# Side-chain changes in a nanobody designed against Bsr1458

The target is the Bsr1458 protein of *Bradyrhizobium*.

Target sequence: MIYVVATLTIKPETRAEFIAGATACIKETRKEPGNIAYDMHESVTDPTKMVFVEQWESAEALVPHRAMEHMKTFGRIAVKCFMAPPKVEIITPEKVETR

Starting nanobody, numbered sequentially along the chain: EVQLVESGGGLVQPGGSLRLSCAASGFNFDFFAMSWVRQAPGKGLEWVATISIGGGSTDYVDSVKGRFTISRDNAKKSLYLQMNSLRAEDTAVYYCAAHFVLPPGSPDSALYRGQGTLVTVSS

Co-folded model of the target and the binder:
């Protein structure tokens, strides 16, 4: 089980287009085998920051995910919206404690 | 216009070395993870190596580990593949590819791909 945290910085004028593209991608990604959780969040203190928080059964599930048509469709939208290099962190937790 | 232009291919003897280059223009090269993919004659595309957006993480197909080194120079908007200890089975057209999200990549995940450079390893 892994987490992925992708931090994106988006041009303000493209925000609506980016959110629409992300919403469509989220819907399809949640149907993928091995996806546990997948959602995008806006920073409340910086309106240019968008953060995907993802949970996958394994790193192996990410390989087919990156080739899915909904990922390519979103990618073509998203790359026009970026103001800075994306930061993507793939996290293998030692332990997850739910309270 | 997005361009990825590969160079450095050629004819080399088994055991030899080549350095491939890929020059990028028309997009924010620094925002993309990059890979090399290859196509041997009559075969499908095979992923060879991937390098992360910042260059801090690399990965390779098992058959080239220890022989090939992927690198990038974001200031020059360029991607490289140093190929050492070349074998006949490395004969292929090598393509530079740009990816939306980080590795591990597959040949099917590229947003942009160049026209390729031919590497022939033969006596």
């Amino acid at each position: 089980m892994i987490y992925v945290v992708a931090t994106l910085t988006i041009k303000p004028e493209t925000r609506a287009e980016f959110i629409a593209g992300a919403t469509a991608c989220i819907k399809e990604t949640r149907k993928e085998p091995g996806n546990i959780a997948y959602d995008m969040h806006e920073s409340v203190t910086d309106p240019t920051k968008m953060v995907f928080v993802e949970q996958w059964e394994s790193a192996e599930a990410l390989v087919p995910h990156r080739a899915m048509e909904h990922m390519k469709t979103f990618g073509r939208i998203a790359v026009k919206c970026f103001m800075a290099p994306p930061k993507v962190e793939i996290i293998t937790p030692e332990k997850v404690e739910t309270r | 216009e997005v361009q990825l232009v590969e160079s450095g291919g050629g004819l080399v003897q088994p055991g030899g070395s080549l350095r491939l280059s890929c020059a990028a223009s028309g997009f924010n090269f620094d925002f993309f993870a990059m890979s090399w993919v290859r196509q041997a004659p009559g075969k499908g595309l095979e992923w060879v190596a991937t390098i992360s957006i910042g260059g801090g993480s690399t990965d390779y197909v098992d058959s080239v580990k220890g022989r090939f080194t992927i690198s990038r120079d974001n200031a020059k908007k360029s991607l490289y593949l140093q190929m050492n200890s070349l074998r006949a089975e490395d004969t292929a057209v090598y393509y530079c590819a740009a990816h939306f999200v980080l590795p591990p990549g597959s040949p099917d995940s590229a947003l942009y791909r160049g026209q390729g450079t031919l590497v022939t390893v033969s006596s």

All structures and binding effects described here come from computation, and none has been measured.

## Trial 1. F31L and F32L

The CDR1 mutations F31L and F32L leave computed binding about level with that of the template, the best design so far and at this point the starting nanobody. L31 keeps the phenylalanine's contacts with target F82, A84 and P85 but loses M83, while L32 still meets target V79. Elsewhere, binder I53 gains target P85, and binder V101 settles against target R66 as binder P103 loses its backbone hydrogen bond there. Leucine apparently preserves enough nonpolar surface, but neither mutation is kept.

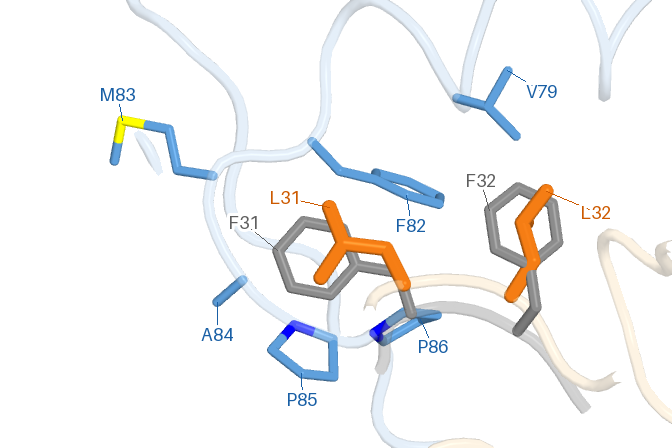
F31L and F32L beside target V79 and F82 to P86, with old side chains in gray, new ones in orange and target residues in blue. Only one of the repeated predictions is pictured each time, with dashes for its possible hydrogen bonds; the text goes by what most predictions agree on, which may be fewer bonds.

## Trial 2. F31L and I53H

Pairing F31L with I53H in CDR2 gives a poorer predicted binder. L31 again misses target M83, although H53 rests on target P85, which the isoleucine only grazed. In CDR3, F100 loses target M71, and the backbone hydrogen bond from P103 to target R66 gives way to packing by binder P104. These losses may outweigh the gains, but neither mutation can be singled out.

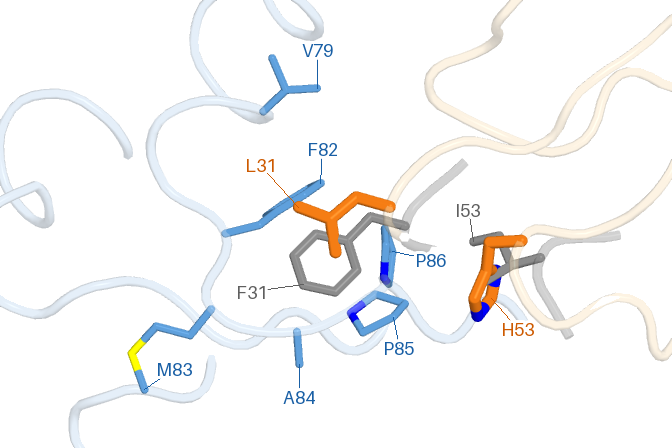
F31L and I53H near target V79 and the loop from F82 to P86.

## Trial 3. F31L and L111V

With F31L and the CDR3 mutation L111V, predicted affinity decreases. In the template, F31 lies along target F82 to P85 and L111 covers target G75. The variant cannot be placed reliably, so its contacts are unknown. Glycine leaves a hollow on a helix surface, which the shorter valine may fill less well than leucine.

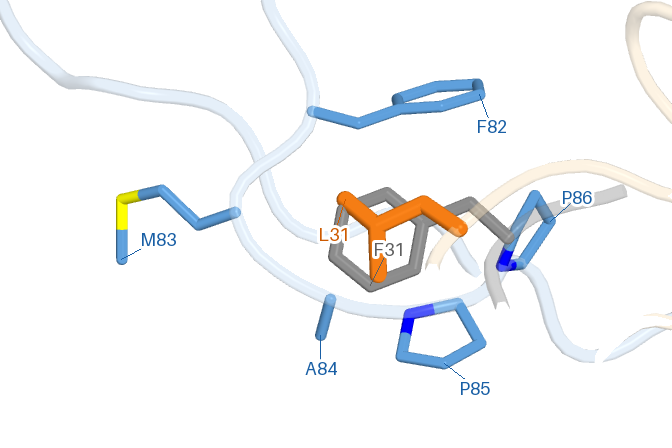
F31L beside target residues F82 to P86.

## Trial 4. P104S and L111D

P104S and L111D, both in CDR3, come out far behind in the prediction. Binder P104 only brushes target R66 in the template, whereas L111 sits on target G75, and the variant has no dependable binding geometry. Burying a carboxylate against the helix would be costly, although losing the proline could also loosen CDR3.

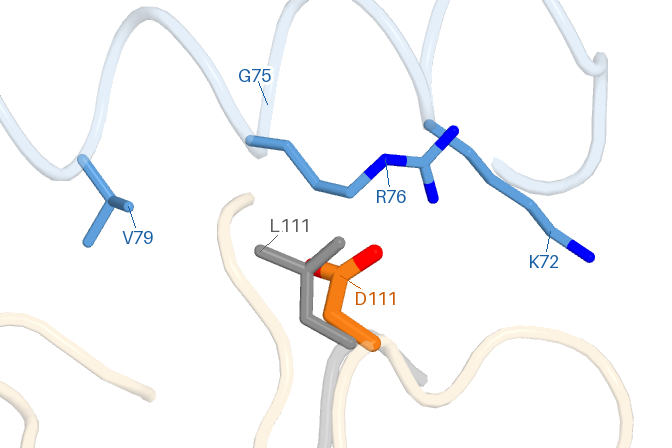
L111D with target K72, G75, R76 and V79.

## Trial 5. P104A and S109R

Computed binding goes down with P104A and S109R. Both original residues lie by target R66, S109 closely and P104 marginally, and where their replacements sit is uncertain. An arginine at 109 would bring bulk and positive charge next to the target's own arginine, a plausible penalty that cannot be separated from removal of the proline.

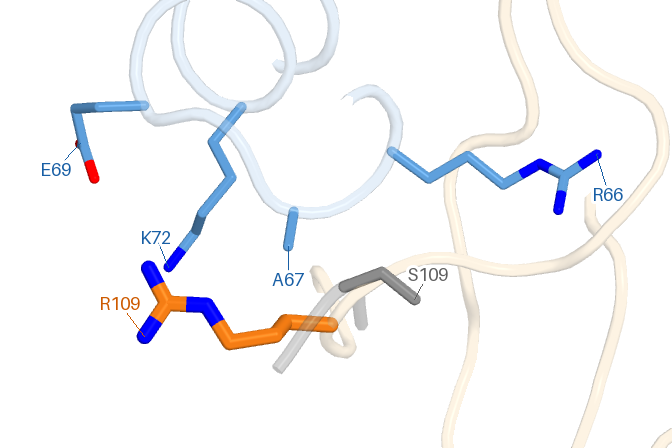
S109R with target R66, A67, E69 and K72.

## Trial 6. D30N and D108N

D30N and D108N make little difference to predicted affinity, and the template stands. Binder residue 30 still only skims target P85, and residue 108 retains its backbone hydrogen bond to target K72. Exchanging aspartate for asparagine removes charge while preserving shape, so neither negative charge seems important.

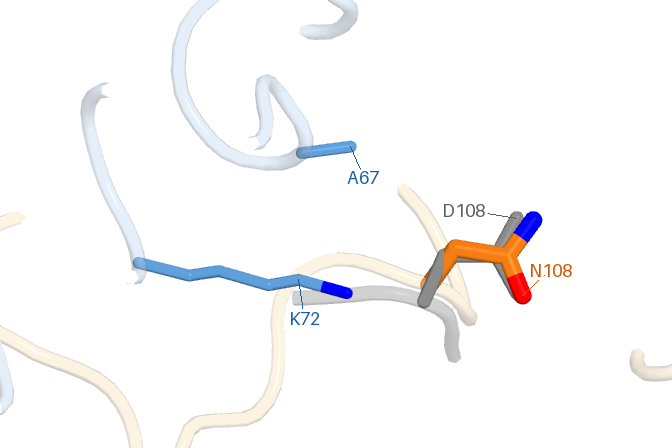
D108N beside target A67 and K72.

## Trial 7. N28P and F32L

N28P with F32L yields a better predicted binder, which becomes the template. N28 has no stable contact with the target, but P28 presses against target V79, which L32 touches just as F32 did. Binder V101 also picks up target R66. Since F32L belongs to a neutral pair in trial 1, proline is the likelier contributor, perhaps by adding nonpolar contact and stiffening CDR1, though it is not tested alone.

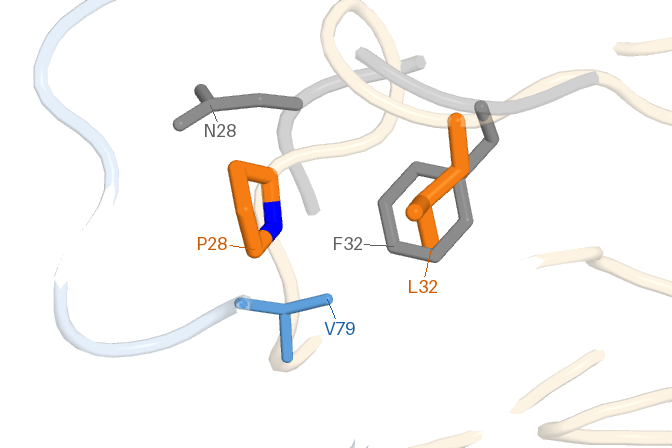
N28P and F32L around target V79.

## Trial 8. V101P and S109A

Predicted affinity increases with V101P and S109A, and both are carried forward. Binder residue 101 moves from target R66 to P86, while A109 stays against R66, suggesting that the serine hydroxyl is dispensable.

Other CDR3 contacts shift as well. Binder L102 gains target R66, binder P103 reaches target I90, and binder L111 trades packing against target R76 for a backbone hydrogen bond to it. Binder F100 gives up target F74 and A78. The benefit may therefore lie in how the whole loop is seated.

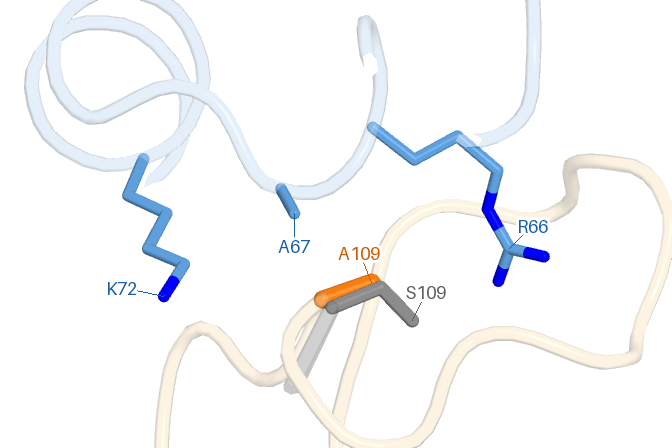
S109A with target R66, A67 and K72.

## Trial 9. A110Q and L111Q

By the model, a nanobody carrying A110Q and L111Q is much less likely to bind. Binder residue 110 remains peripheral, close to target K72. Q111 keeps target G75 and the backbone hydrogen bond to R76, and lies against R76 in place of K72, while binder P101 gains target V88. Such modest shifts do not explain so large a drop. One possibility is that a polar amide suits the helix surface less well than leucine.

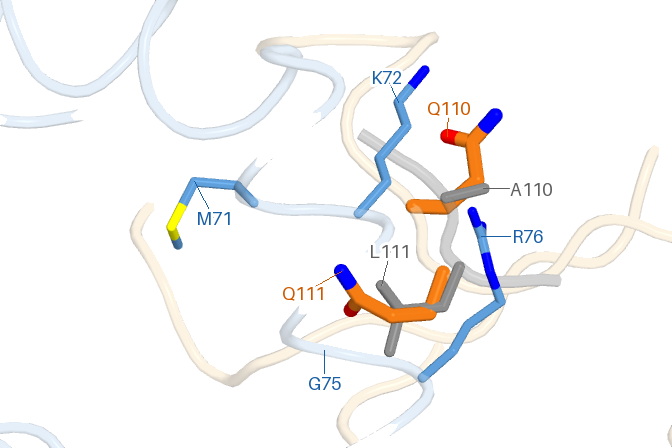
A110Q and L111Q near target M71, K72, G75 and R76.

## Trial 10. F31I and L32A

F31I and L32A send computed binding sharply down. The template's F31 spans target F82 to P85 and its L32 meets target V79, but no trustworthy complex emerges for the variant. Shrinking both side chains probably strips CDR1 of much of its hydrophobic contact.

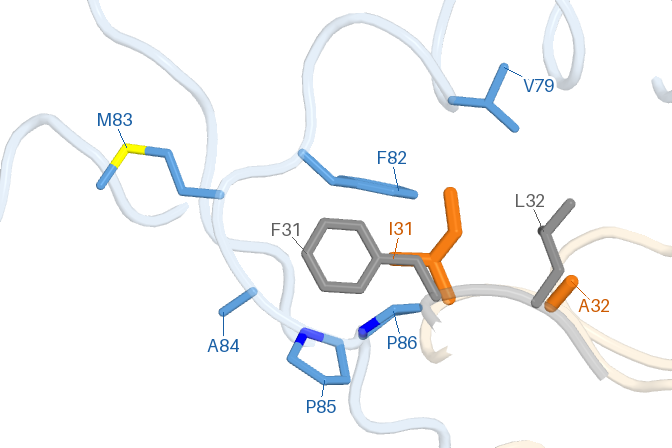
F31I and L32A with target V79 and F82 to P86.

## Trial 11. I53D and A109Q

The combination of I53D and A109Q falls behind the template in the prediction. I53 lies against target P85 and P86, whereas D53 hardly reaches P85. Q109 adds a hydrogen bond to target R66 while staying packed against it, and binder F100 gains target V79. Proline rings offer a carboxylate no partner, so the loss at 53 may outweigh the new bond.

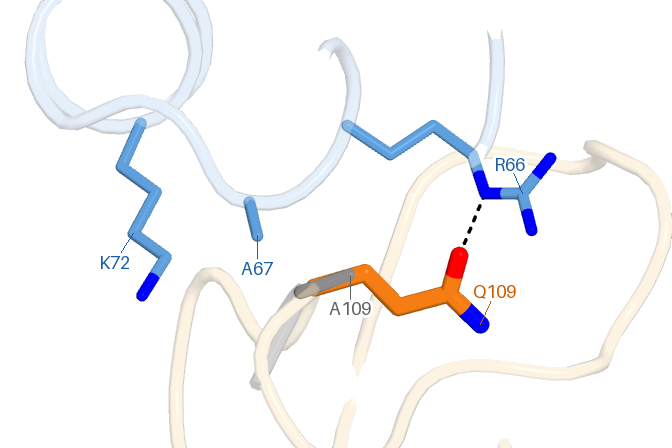
A109Q beside target R66, A67 and K72.

## Trial 12. P28D and F100S

P28D and F100S make a far poorer predicted binder. In the template, P28 touches target V79 and F100 rests on target G75 and F82; the variant's position on the target is unresolved. Both mutations replace a nonpolar ring with a small polar or charged group, presumably a bad match for this hydrophobic surface.

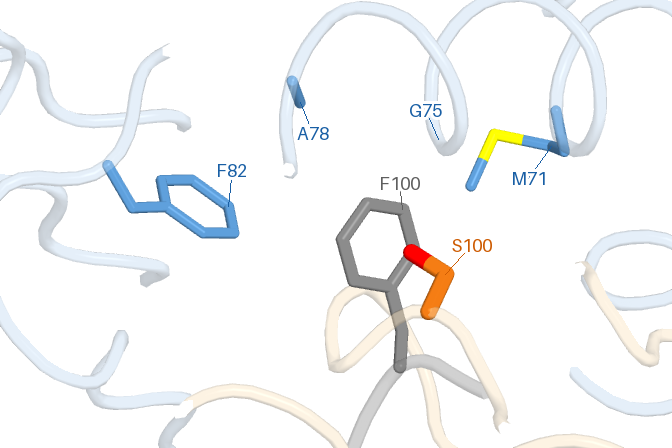
F100S with target M71, G75, A78 and F82.

## Trial 13. I53H and P101L

Computed binding goes up with I53H and P101L, and this variant takes over as the template. H53 retains target P85 but not P86, while L101 keeps target P86 and extends to V88 on a strand. Binder L102 also reaches V88, and binder F100 recovers target F74 and A78. In exchange, binder P103 leaves target I90 and binder L111 loses its backbone hydrogen bond to target R76.

Because I53H is part of a losing pair in trial 2, the longer reach of leucine is an attractive explanation, although the backgrounds differ and neither mutation is isolated.

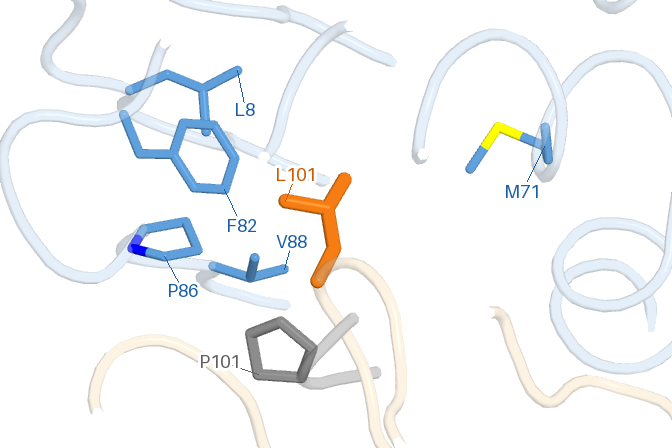
P101L among target L8, M71, F82, P86 and V88.

## Trial 14. P28K and L102G

After P28K and L102G, the design is less likely to bind, by the model. Binder residue 28 loses target V79, residue 102 loses target R66 and V88, and neither replacement finds a lasting contact. Lost packing at either site could account for the decline, and glycine may also make CDR3 more mobile.

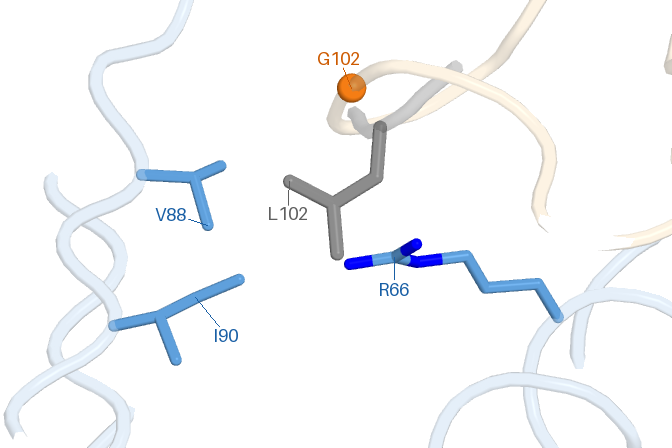
L102G with target R66, V88 and I90.

## Trial 15. H53I and L101V

H53I and L101V restore two starting residues, and predicted affinity decreases. I53 touches target P86 where histidine touched P85. V101 keeps target V88 but loses P86, and binder L111 parts from target V79. The result fits a preference for the longer leucine at 101, though position 53 again changes with it.

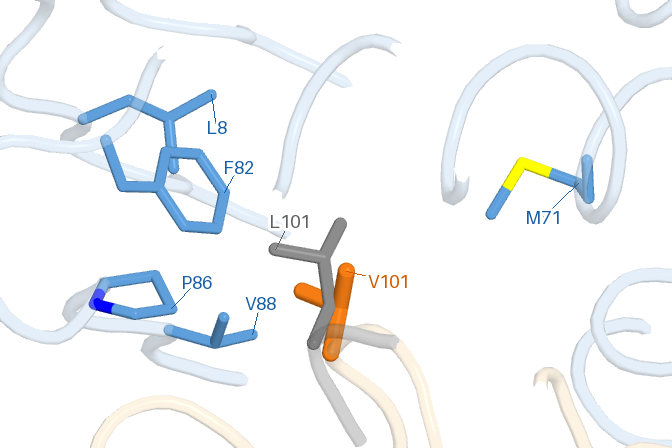
L101V among target L8, M71, F82, P86 and V88.

## Trial 16. H53Y and F100H

The prediction puts H53Y with F100H far behind the template. Y53 meets target P85 as histidine did. F100, however, contacts target M71, F74, G75, A78 and F82, of which H100 retains only G75. This points to position 100, where a smaller, more polar ring seems unable to replace phenylalanine in a hydrophobic patch.

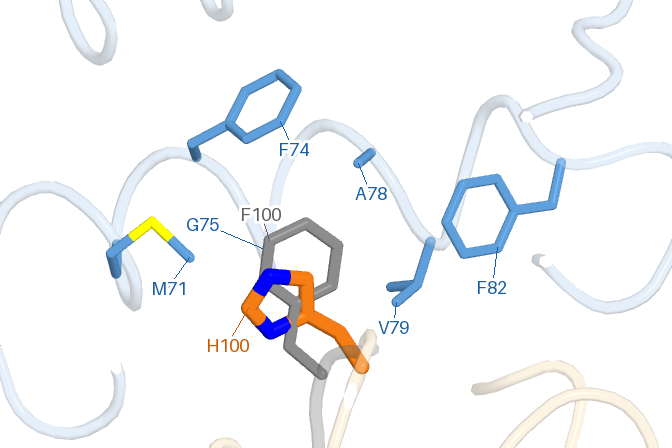
F100H with target M71, F74, G75, A78, V79 and F82.

## Trial 17. F31L and L111A

A large fall in computed binding follows F31L and L111A. L31 preserves the contacts with target F82 to P85, but A111 holds none of leucine's contacts with target K72, G75, R76 and V79. Binder F100 also loses target M71, and binder L101 loses target P86 and V88. Gains in CDR1, by F27 on target V79 and L32 on target F82 and P86, do not compensate. The pattern suggests that L111 helps hold CDR3 against the target.

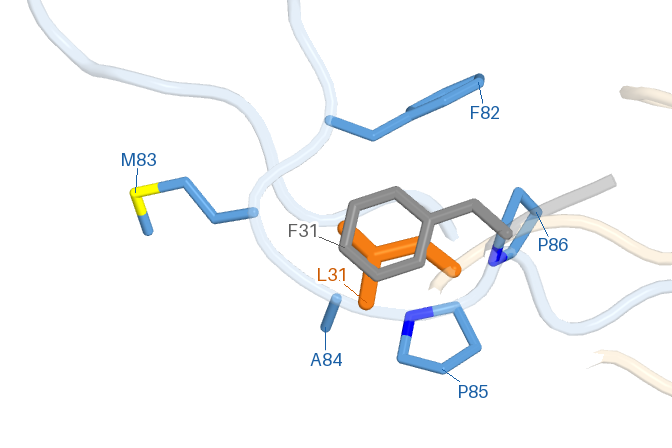
F31L alongside the target loop from F82 to P86.

## Trial 18. F31P and L32V

Predicted affinity decreases steeply with F31P and L32V. The template's F31 covers target F82 to P85 and its L32 adjoins target V79, while the variant's placement is too uncertain to assign contacts. As in trial 10, smaller side chains may leave this surface uncovered, and proline could also distort CDR1.

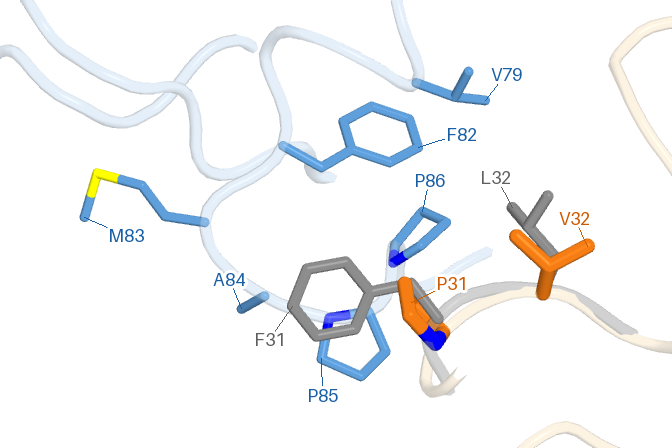
F31P and L32V, with the variant laid onto the template's pose, near target V79 and F82 to P86.

## The final design and what the target favors

The best design is the template from trial 13, a far better predicted binder than the starting nanobody, with a confidently modelled interface. Relative to the start it carries N28P, F32L, I53H, V101L and S109A.

Final sequence: EVQLVESGGGLVQPGGSLRLSCAASGFPFDFLAMSWVRQAPGKGLEWVATISHGGGSTDYVDSVKGRFTISRDNAKKSLYLQMNSLRAEDTAVYYCAAHFLLPPGSPDAALYRGQGTLVTVSS

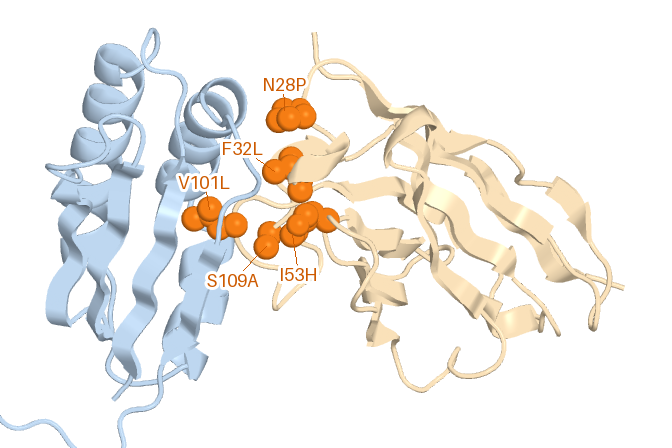
The final complex, with the target in pale blue, the binder in pale orange and side chains that differ from the start as orange spheres.

The predictions favor a largely hydrophobic interface carried by binder positions 31, 100 and 111. They prefer phenylalanine at 100 against target M71, F74, G75, A78 and F82, and leucine at 111 over target K72, G75, R76 and V79. At 31, phenylalanine suits the target loop from F82 to P85, with leucine tolerated in one pairing only.

Around this core, the favored design sets P28, L32 and Y112 against target V79, and H53 against target P85. Leucines at 101 and 102 share target V88 and reach P86 and R66 respectively, while a small alanine at 109 fits beside target R66 and A67. Binder residue 108 makes a backbone hydrogen bond to target K72 and appears not to need its charge.

Because mutations come in pairs, these individual preferences remain inferences. The predictions disfavor shorter or polar residues at 100 and 111, shrinking 31 and 32 together to residues such as proline, valine or alanine, charge at 28 or 53, glycine at 102, and long side chains at 109. Overall, they favor nonpolar side chains large enough to reach and cover the target's hydrophobic surface.